Designing a nanobody against a cupin

The target is a cupin from Alphaproteobacteria: MKFKITRAKENKFESGLRGFFSYKNLGIEEATSGDFGANVIKAIEGKHANGEWHYHKLKFQMVFILKGSVEFEYKGEGTFTLNEGDVVYQPPEIHHREIKHSDDLELIEITSPAEFETISLSKNN

The starting nanobody, numbered sequentially along its chain, is: QVQLVESGGALVQPGGSLRLSCAASGFIFEEVGMRWYRQAPGKEREWVAGMRSSGSSKSYEDSVKGRFTISRDDARNTVYLQMNSLKPEDTAVYYCNVRLYDSYWGQGTQVTVSS

Modelled complex:
């Protein structure tokens, strides 16, 4: 693991799908050799997530809302709107889905490991 | 539909070289960074190298720095890992990876470094 400063002026959002979100890599994957990841995630105006139930194979996940809002549903906990300044800790493999988000949504996601598998639950089995 | 397909894994002797390829489809390849990970038997998957979108910075795990080179060909939607001076400790399944909405992985290609 190495000391690293990621400068905002030298960093850019990346968007490789037709367009629900763009991602800004904060350099934590490199600094920690993949042990931790951090991304700023920004909504693309007028686009919607597909709303599927899913879970992540990871050890730690935190989401901090920087701007706008998002509504998540968590199995066993309920449905919650998260607003600017709110933080959610998502336990390993908690089943959840996005209900909706504002056009201006921006959040930071912190994970361990940096990249991980996501399992879709689109059918009840 | 996002697909990543790794190829080029082989059995090589210590000190040898290999070039891995990952063919990508289902996303706008030139707008995103690509990564290589590897997993040795009985170990967790570990980050090896990363490359931001075209013309952007490259980064490497310390144990491969100076020996491995990540590159990309946006016209062919392909990311490469040139592996030189291979060591037995480089033996693993190598995966390419992209972060879009979620993290996506290929099926992997086996690299074995053995005398």

Nothing here is measured in a lab, and every structure and outcome is a computed prediction.

Round 1 makes I28N and D102L in the starting nanobody, the first template. I28 in CDR1 rests on target G16 and shares a backbone hydrogen bond with it, while D102 in CDR3 touches target T118. What follows from swapping their polarities?

Prediction: The design ranks lower, and the template stays. Both new residues keep the old contacts, although binder S103 no longer packs against target E115. These small differences do not clearly explain the drop.

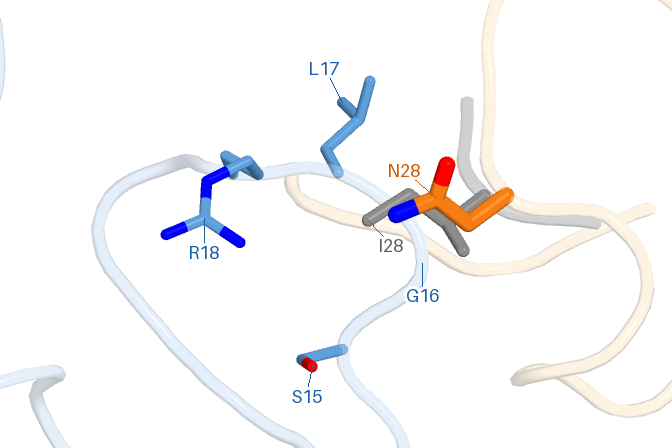
I28N beside target S15, G16, L17 and R18, with the old side chain gray, the new one orange and target residues blue. These views use one predicted model apiece and draw its polar contacts as dashes; the discussion ignores those that don't recur across predictions.

Round 2 pairs I28L, at the contact with target G16, with R52H in CDR2. R52 hydrogen-bonds to target N11 and lies against N25. How does this pair fare?

Prediction: Predicted binding is weaker, so neither is kept. L28 still touches G16 but loses the backbone hydrogen bond, and H52 trades both of arginine's partners for target E14. Either loss could be responsible.

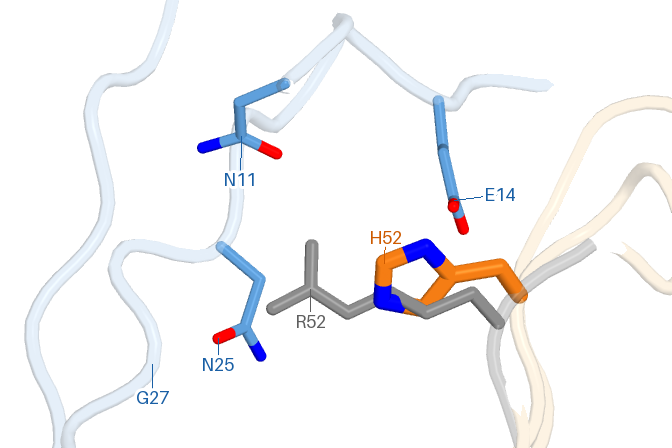
R52H with target N11, E14, N25 and G27.

Round 3 makes L100F and D102P in CDR3. L100 lies against target G16 and L17, its backbone hydrogen-bonding to Y23, and D102 touches target T118. What do two rings do here?

Prediction: The modelled interface deteriorates sharply. P102 still meets T118, and F100 adds target S15 but loses the Y23 bond. Binder E31 and R52 gain hydrogen bonds, yet I28 leaves target G16 and R99 stops packing on Y23. A bulkier or stiffer CDR3 may displace its neighbors.

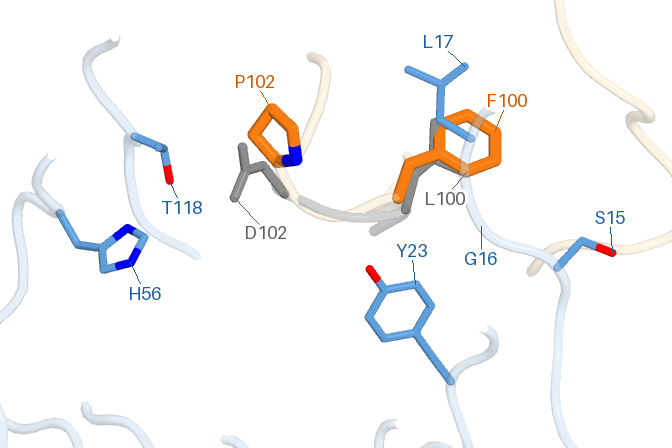
L100F and D102P with target S15, G16, L17, Y23, H56 and T118.

Round 4 introduces F27P and V32S in CDR1. F27 touches target G16, and V32 sits against target E14 and S15. How does the loop respond?

Prediction: The design ranks far lower, with no reliable binding pose from which to read contacts. Proline may distort the loop, or serine may remove useful nonpolar packing.

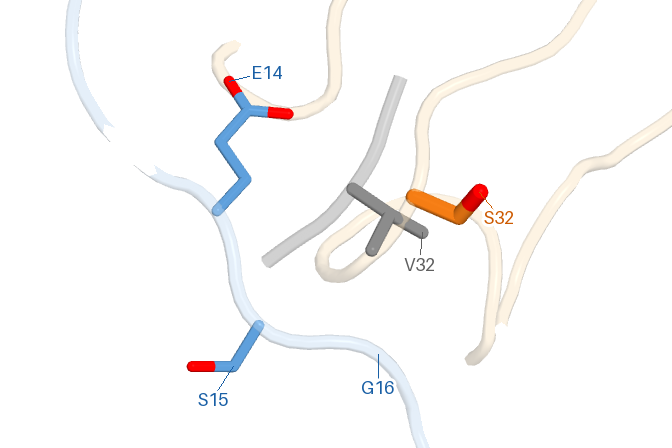
V32S near target E14, S15 and G16.

Round 5 combines Y101F and S103T in CDR3. Y101 packs against target F21 and makes a backbone hydrogen bond to Y23, while S103 touches and hydrogen-bonds to target E115. What comes of removing a hydroxyl and adding a methyl?

Prediction: Predicted binding is much weaker, and the nanobody cannot be placed with confidence. Both substitutions look conservative, and this round cannot tell which one matters.

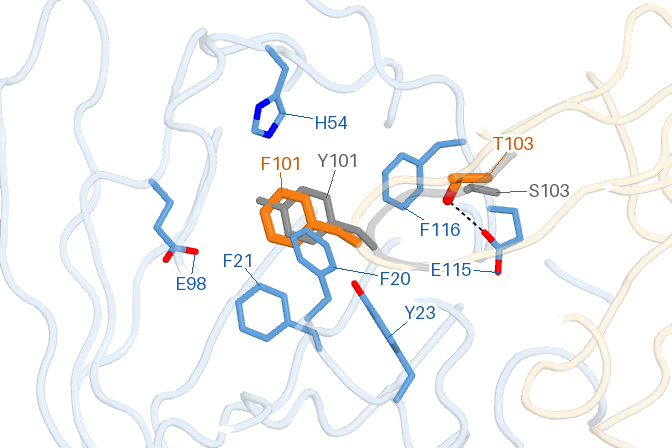
Y101F and S103T among target F21, Y23, H54, E98, E115 and F116.

Round 6 tries F27L and Y101H. The old aromatic side chains meet target G16 and F21, respectively. What is the effect of smaller replacements?

Prediction: The design is predicted to bind far worse, and its position on the target is uncertain. Lost packing at either site is possible, but there are no dependable contacts to test that idea.

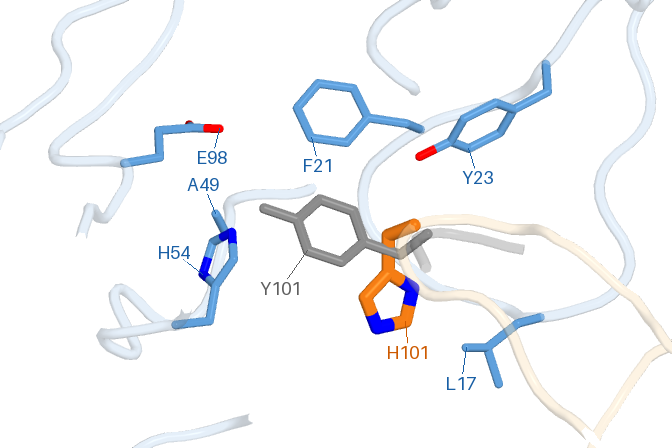
Y101H with target L17, F21, Y23, A49, H54 and E98.

Round 7 makes R35M in CDR1 and S59R in CDR2. R35 forms salt bridges with target E29 and E115, and S59 touches target E30. What happens when the positive charge moves?

Prediction: The ranking falls steeply, and no trustworthy pose emerges. Methionine cannot form salt bridges, which is a plausible cause, although the much larger side chain at 59 may also contribute.

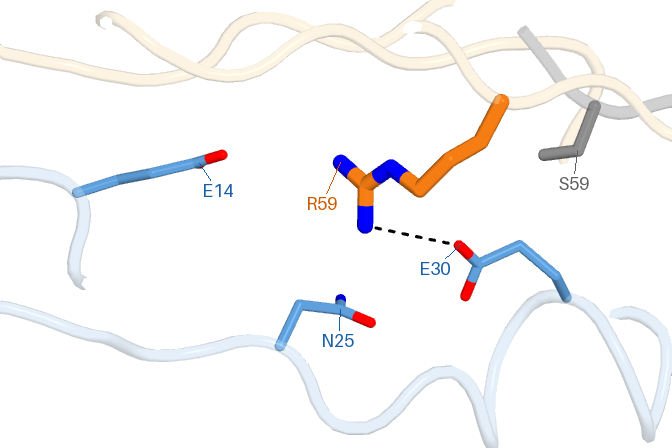
S59R near target E14, N25 and E30.

Round 8 tests R52S alone, shortening the side chain that reaches target N11 and N25. Where does it rank?

Prediction: It ranks far below the template, without a well-defined pose. This time the effect belongs to one substitution. Serine probably lacks the reach or the positive charge that suits a patch containing target E10 and E14.

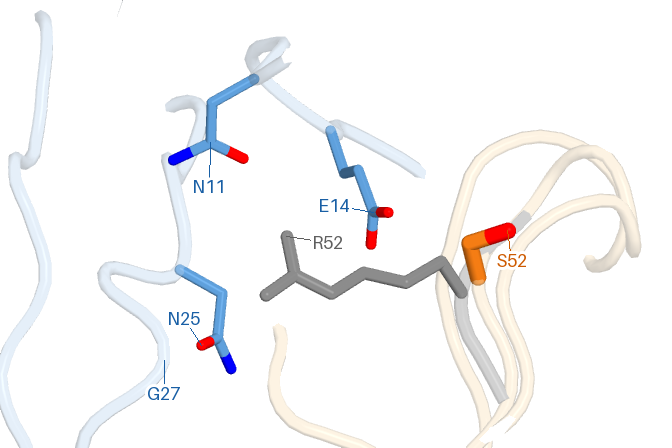
R52S with target N11, E14, N25 and G27.

Round 9 tests S103T alone, at the hydrogen bond to target E115. Threonine has serine's hydroxyl plus a methyl group. What does that branch do?

Prediction: Modelled binding is much weaker, and the pose becomes unreliable. The methyl may crowd a tight site or alter the loop's preferred shape. This substitution could account for round 5 without any effect from Y101F.

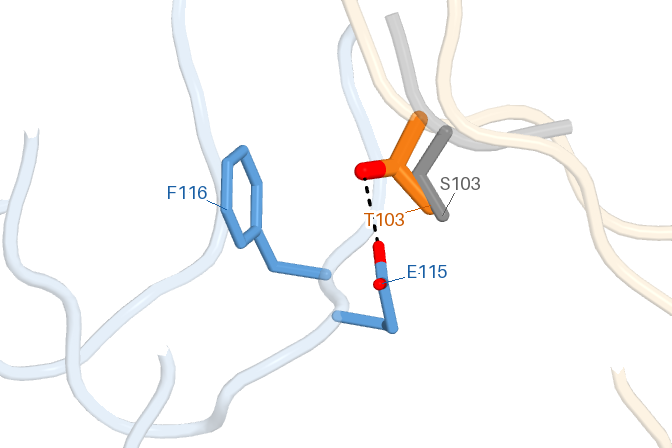
S103T beside target E115 and F116.

Round 10 combines S59D and L100H. S59 touches target E30, and L100 contacts target G16, L17 and Y23. How do the new side chains fare?

Prediction: The design is predicted to bind much worse, with no convincing placement. Aspartate could repel E30, and histidine could fit leucine's site poorly. The template is still the starting nanobody.

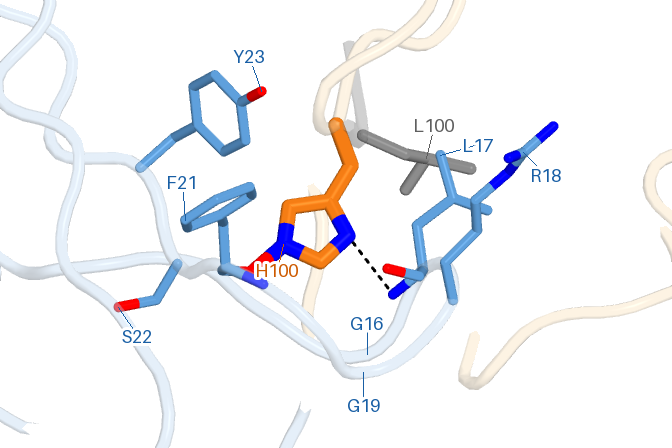
L100H with target G16, L17, R18, F21 and Y23.

Round 11 makes R35K and D102H. R35 bridges target E29 and E115, while D102 touches target T118. What is the result?

Prediction: The modelled interface improves, and this design becomes the template. K35 keeps both salt bridges, and H102 touches target H54 as well as T118. Binder I28 gains target R18, and framework W47 adds a backbone hydrogen bond with target S33, though R52 packs less on N25. Removing a negative charge near an acidic surface may help, but neither substitution can be credited alone.

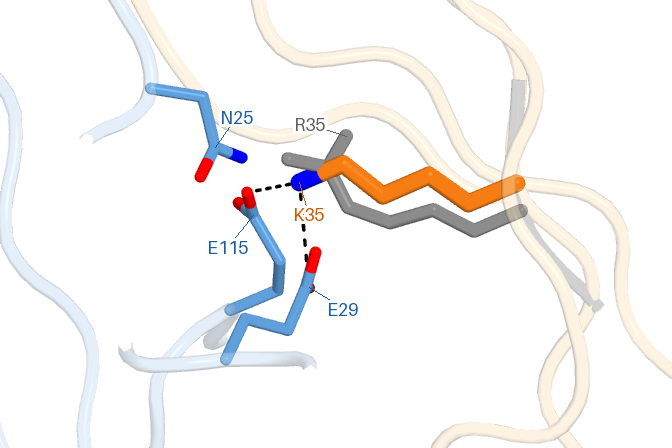
R35K with target N25, E29 and E115.

Round 12 introduces Y101D. In the current template, Y101 only packs against target F21. What happens when a small acid replaces the ring?

Prediction: Predicted binding is stronger, and Y101D is carried forward. D101 touches target L17 and restores the backbone hydrogen bond to Y23, while binder S103 gains a hydrogen bond to the backbone of target F116. The smaller residue may let CDR3 settle more closely, though the contacts show no role for its charge.

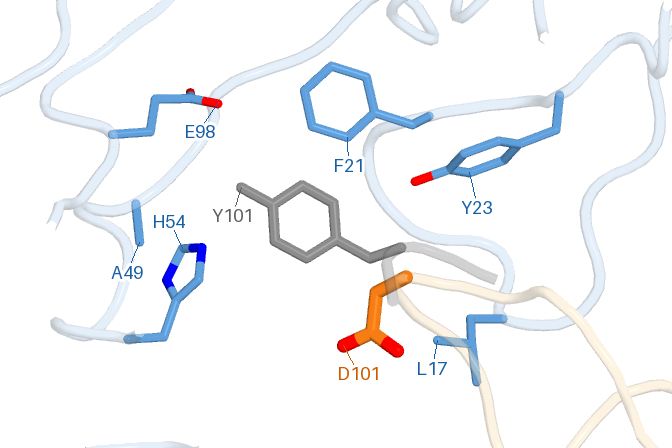
Y101D among target L17, F21, Y23, A49, H54 and E98.

Round 13 tries K35S. The lysine packs against target E29 and pairs with the charges of E29 and E115. How does a short, neutral residue compare?

Prediction: It ranks far lower and is dropped. S35 only grazes E29, and both salt bridges vanish, along with the hydrogen bonds from binder W47 to target S33 and from binder R99 to target A114. With arginine and lysine both accepted, position 35 appears to need a long, positive side chain.

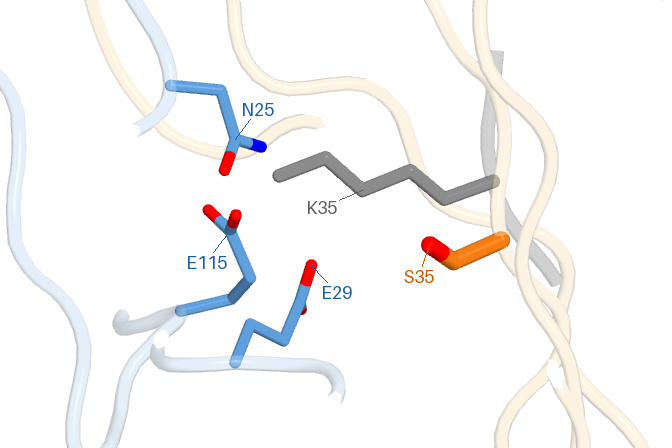
K35S with target N25, E29 and E115.

Round 14 makes F27Y and R52Y. F27 now only brushes target G16 and L17, while R52 hydrogen-bonds to target N11 and the backbone of N25. What do two tyrosines bring?

Prediction: The design is predicted to bind worse, so the template stands. Y27 remains marginal, and Y52 packs against target N25 and E30 and hydrogen-bonds to E29. Those contacts may not repay the loss of arginine's charge and bonds, although F27Y could share the blame.

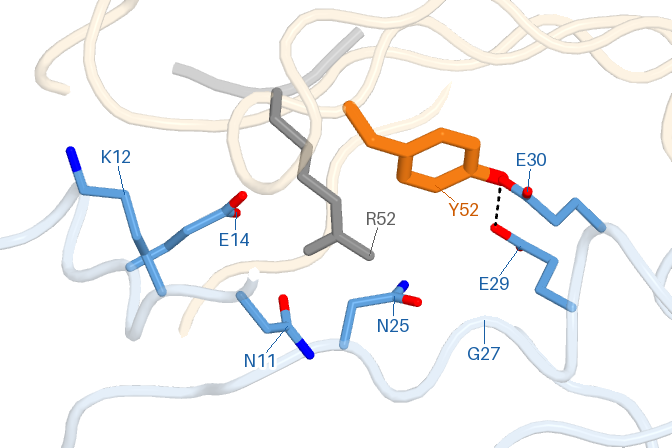
R52Y with target N11, E14, N25, E29 and E30.

Round 15 pairs G33S in CDR1 with R52K. G33 hydrogen-bonds to target E14 through its backbone, and R52 bonds to target N11 and N25. How does the interface change?

Prediction: It improves in the model, and both substitutions enter the template. Binder S33 keeps the backbone bond and adds a side-chain bond to E14, while binder S53 loses its own bond there. K52 makes only faint contact with target E10 and N11, suggesting that charge matters more at 52 than particular hydrogen bonds. The serine hydroxyl may supply the gain, but it is not tested separately.

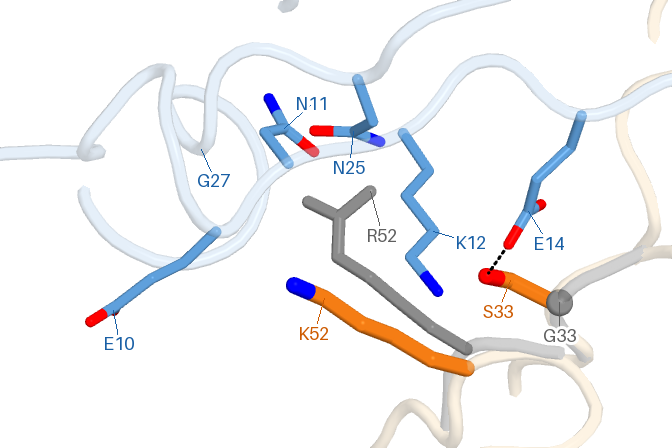
R52K and G33S with target E10, N11, E14 and N25.

Round 16 combines R99K and S103T. R99 in CDR3 lies against target Y23, forms salt bridges with E109 and E115, and hydrogen-bonds to the A114 backbone. S103 bonds to target E115 and the F116 backbone. How does this template respond?

Prediction: The modelled interface deteriorates greatly. K99 retains only Y23 and E109, T103 keeps E115 but loses F116, and binder N97 parts from E115. Lysine probably cannot match arginine's spread of hydrogen-bond donors, but S103T was already damaging by itself in round 9.

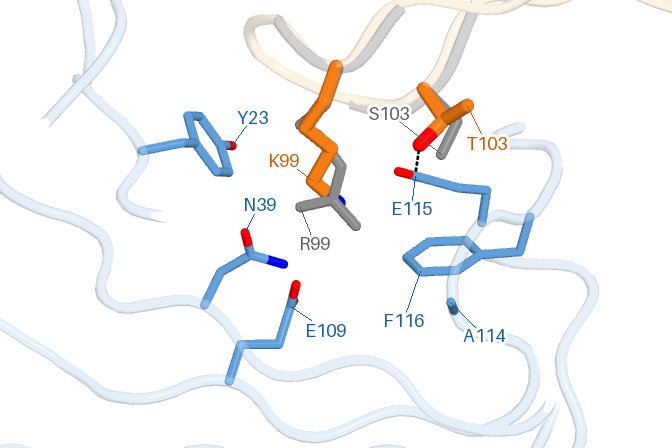
R99K and S103T with target Y23, E109, A114, E115 and F116.

Round 17 makes G26I in CDR1 and R99H. G26 barely meets target L17, whereas R99 engages target Y23, E109, A114 and E115. What is the outcome?

Prediction: Predicted binding is far weaker. H99 touches Y23 and hydrogen-bonds to E115 but forms neither salt bridge. I26 finds no stable partner, binder I28 leaves target G16, and binder E31 loses its salt bridge to target R18. Either the lost charge or a reshaped CDR1 could be the cause.

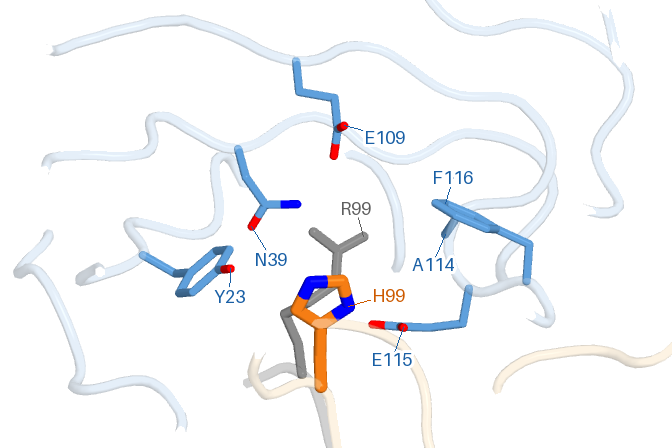
R99H with target Y23, N39, E109, A114, E115 and F116.

Round 18 introduces N97Y and D101Y in CDR3. N97 touches target E115, and D101 contacts target L17 and Y23. How does the added bulk fare?

Prediction: The design ranks much lower and has no dependable pose. D101Y undoes the substitution favored in round 12, but earlier templates docked with Y101, so crowding by Y97 near E115 is a reasonable suspicion.

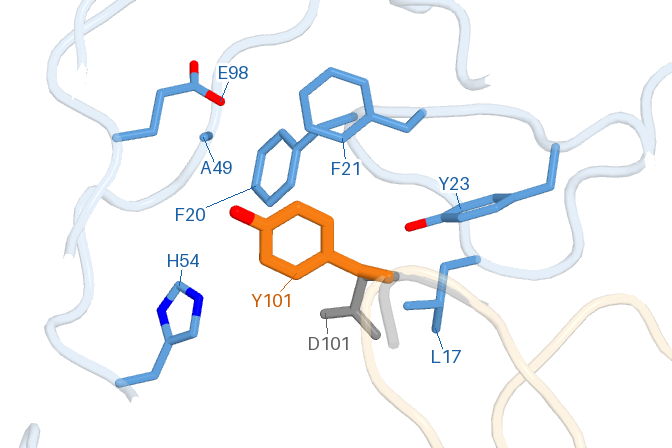
D101Y among target L17, F21, Y23, H54 and E98.

Round 19 tries S33H on the binder, where serine hydrogen-bonds to target E14 through both backbone and side chain. What does histidine do there?

Prediction: The design is predicted to bind far worse and is set aside. H33 only skims target E14 and N25. Binder S53 regains E14 and W105 reaches target F116 and E117, but binder I28 loses G16 and D101 loses L17. Since glycine and serine both fit, the ring is probably too large.

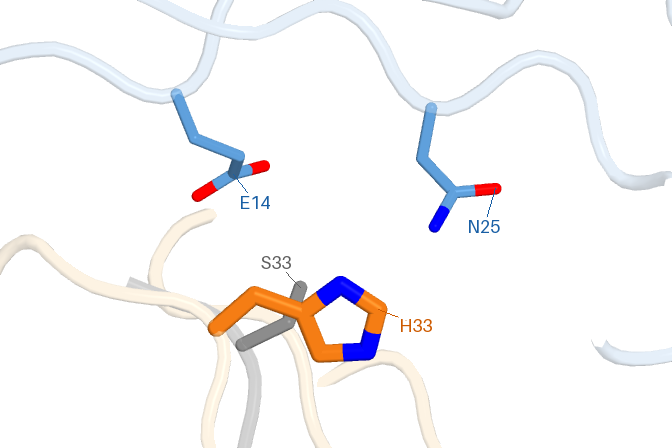
S33H beside target E14 and N25.

The best design is the template from round 15, carrying G33S, R35K, R52K, Y101D and D102H. It ranks far above the start and has a confidently predicted interface: QVQLVESGGALVQPGGSLRLSCAASGFIFEEVSMKWYRQAPGKEREWVAGMKSSGSSKSYEDSVKGRFTISRDDARNTVYLQMNSLKPEDTAVYYCNVRLDHSYWGQGTQVTVSS

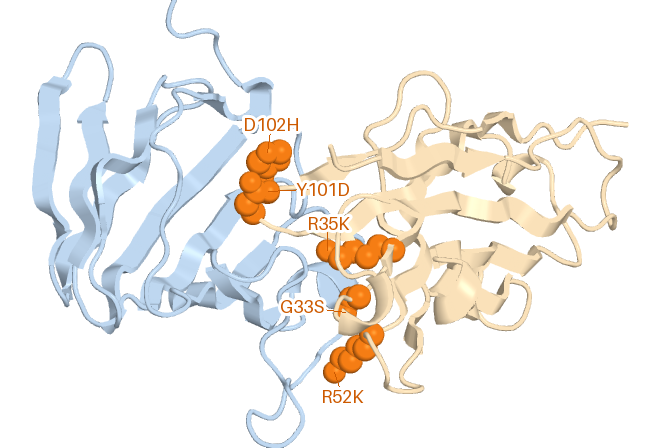
The whole final complex, with the target pale blue, the binder pale orange and side chains that differ from the start as orange spheres.

The predictions favor a binder that answers this target's glutamates with positive charges and hydrogen-bond donors. Binder position 35 wants a long, positive side chain between target E29 and E115. Arginine at 99 links target E109, A114 and E115, though its replacements are tested only in pairs. Arginine or lysine is preferred at 52 despite lysine's sparse contacts. Serine suits 33, facing target E14, and 103, facing target E115 and F116.

Along the target loop from G16 to R18, the favored design places I28, L100 and the small D101, with binder E31 pairing with R18. Binder H102 rests on target T118. The framework also contributes, setting Y37 against target E29, W47 against target E29, E30 and S33, W105 against E115, and R45 and D62 in salt bridges with target E117 and K2.

The clearest things to avoid, according to single substitutions, are serine at 35 or 52, histidine at 33 and threonine at 103. Paired substitutions also caution, less firmly, against prolines in the contact loops and rings at 97 or 100.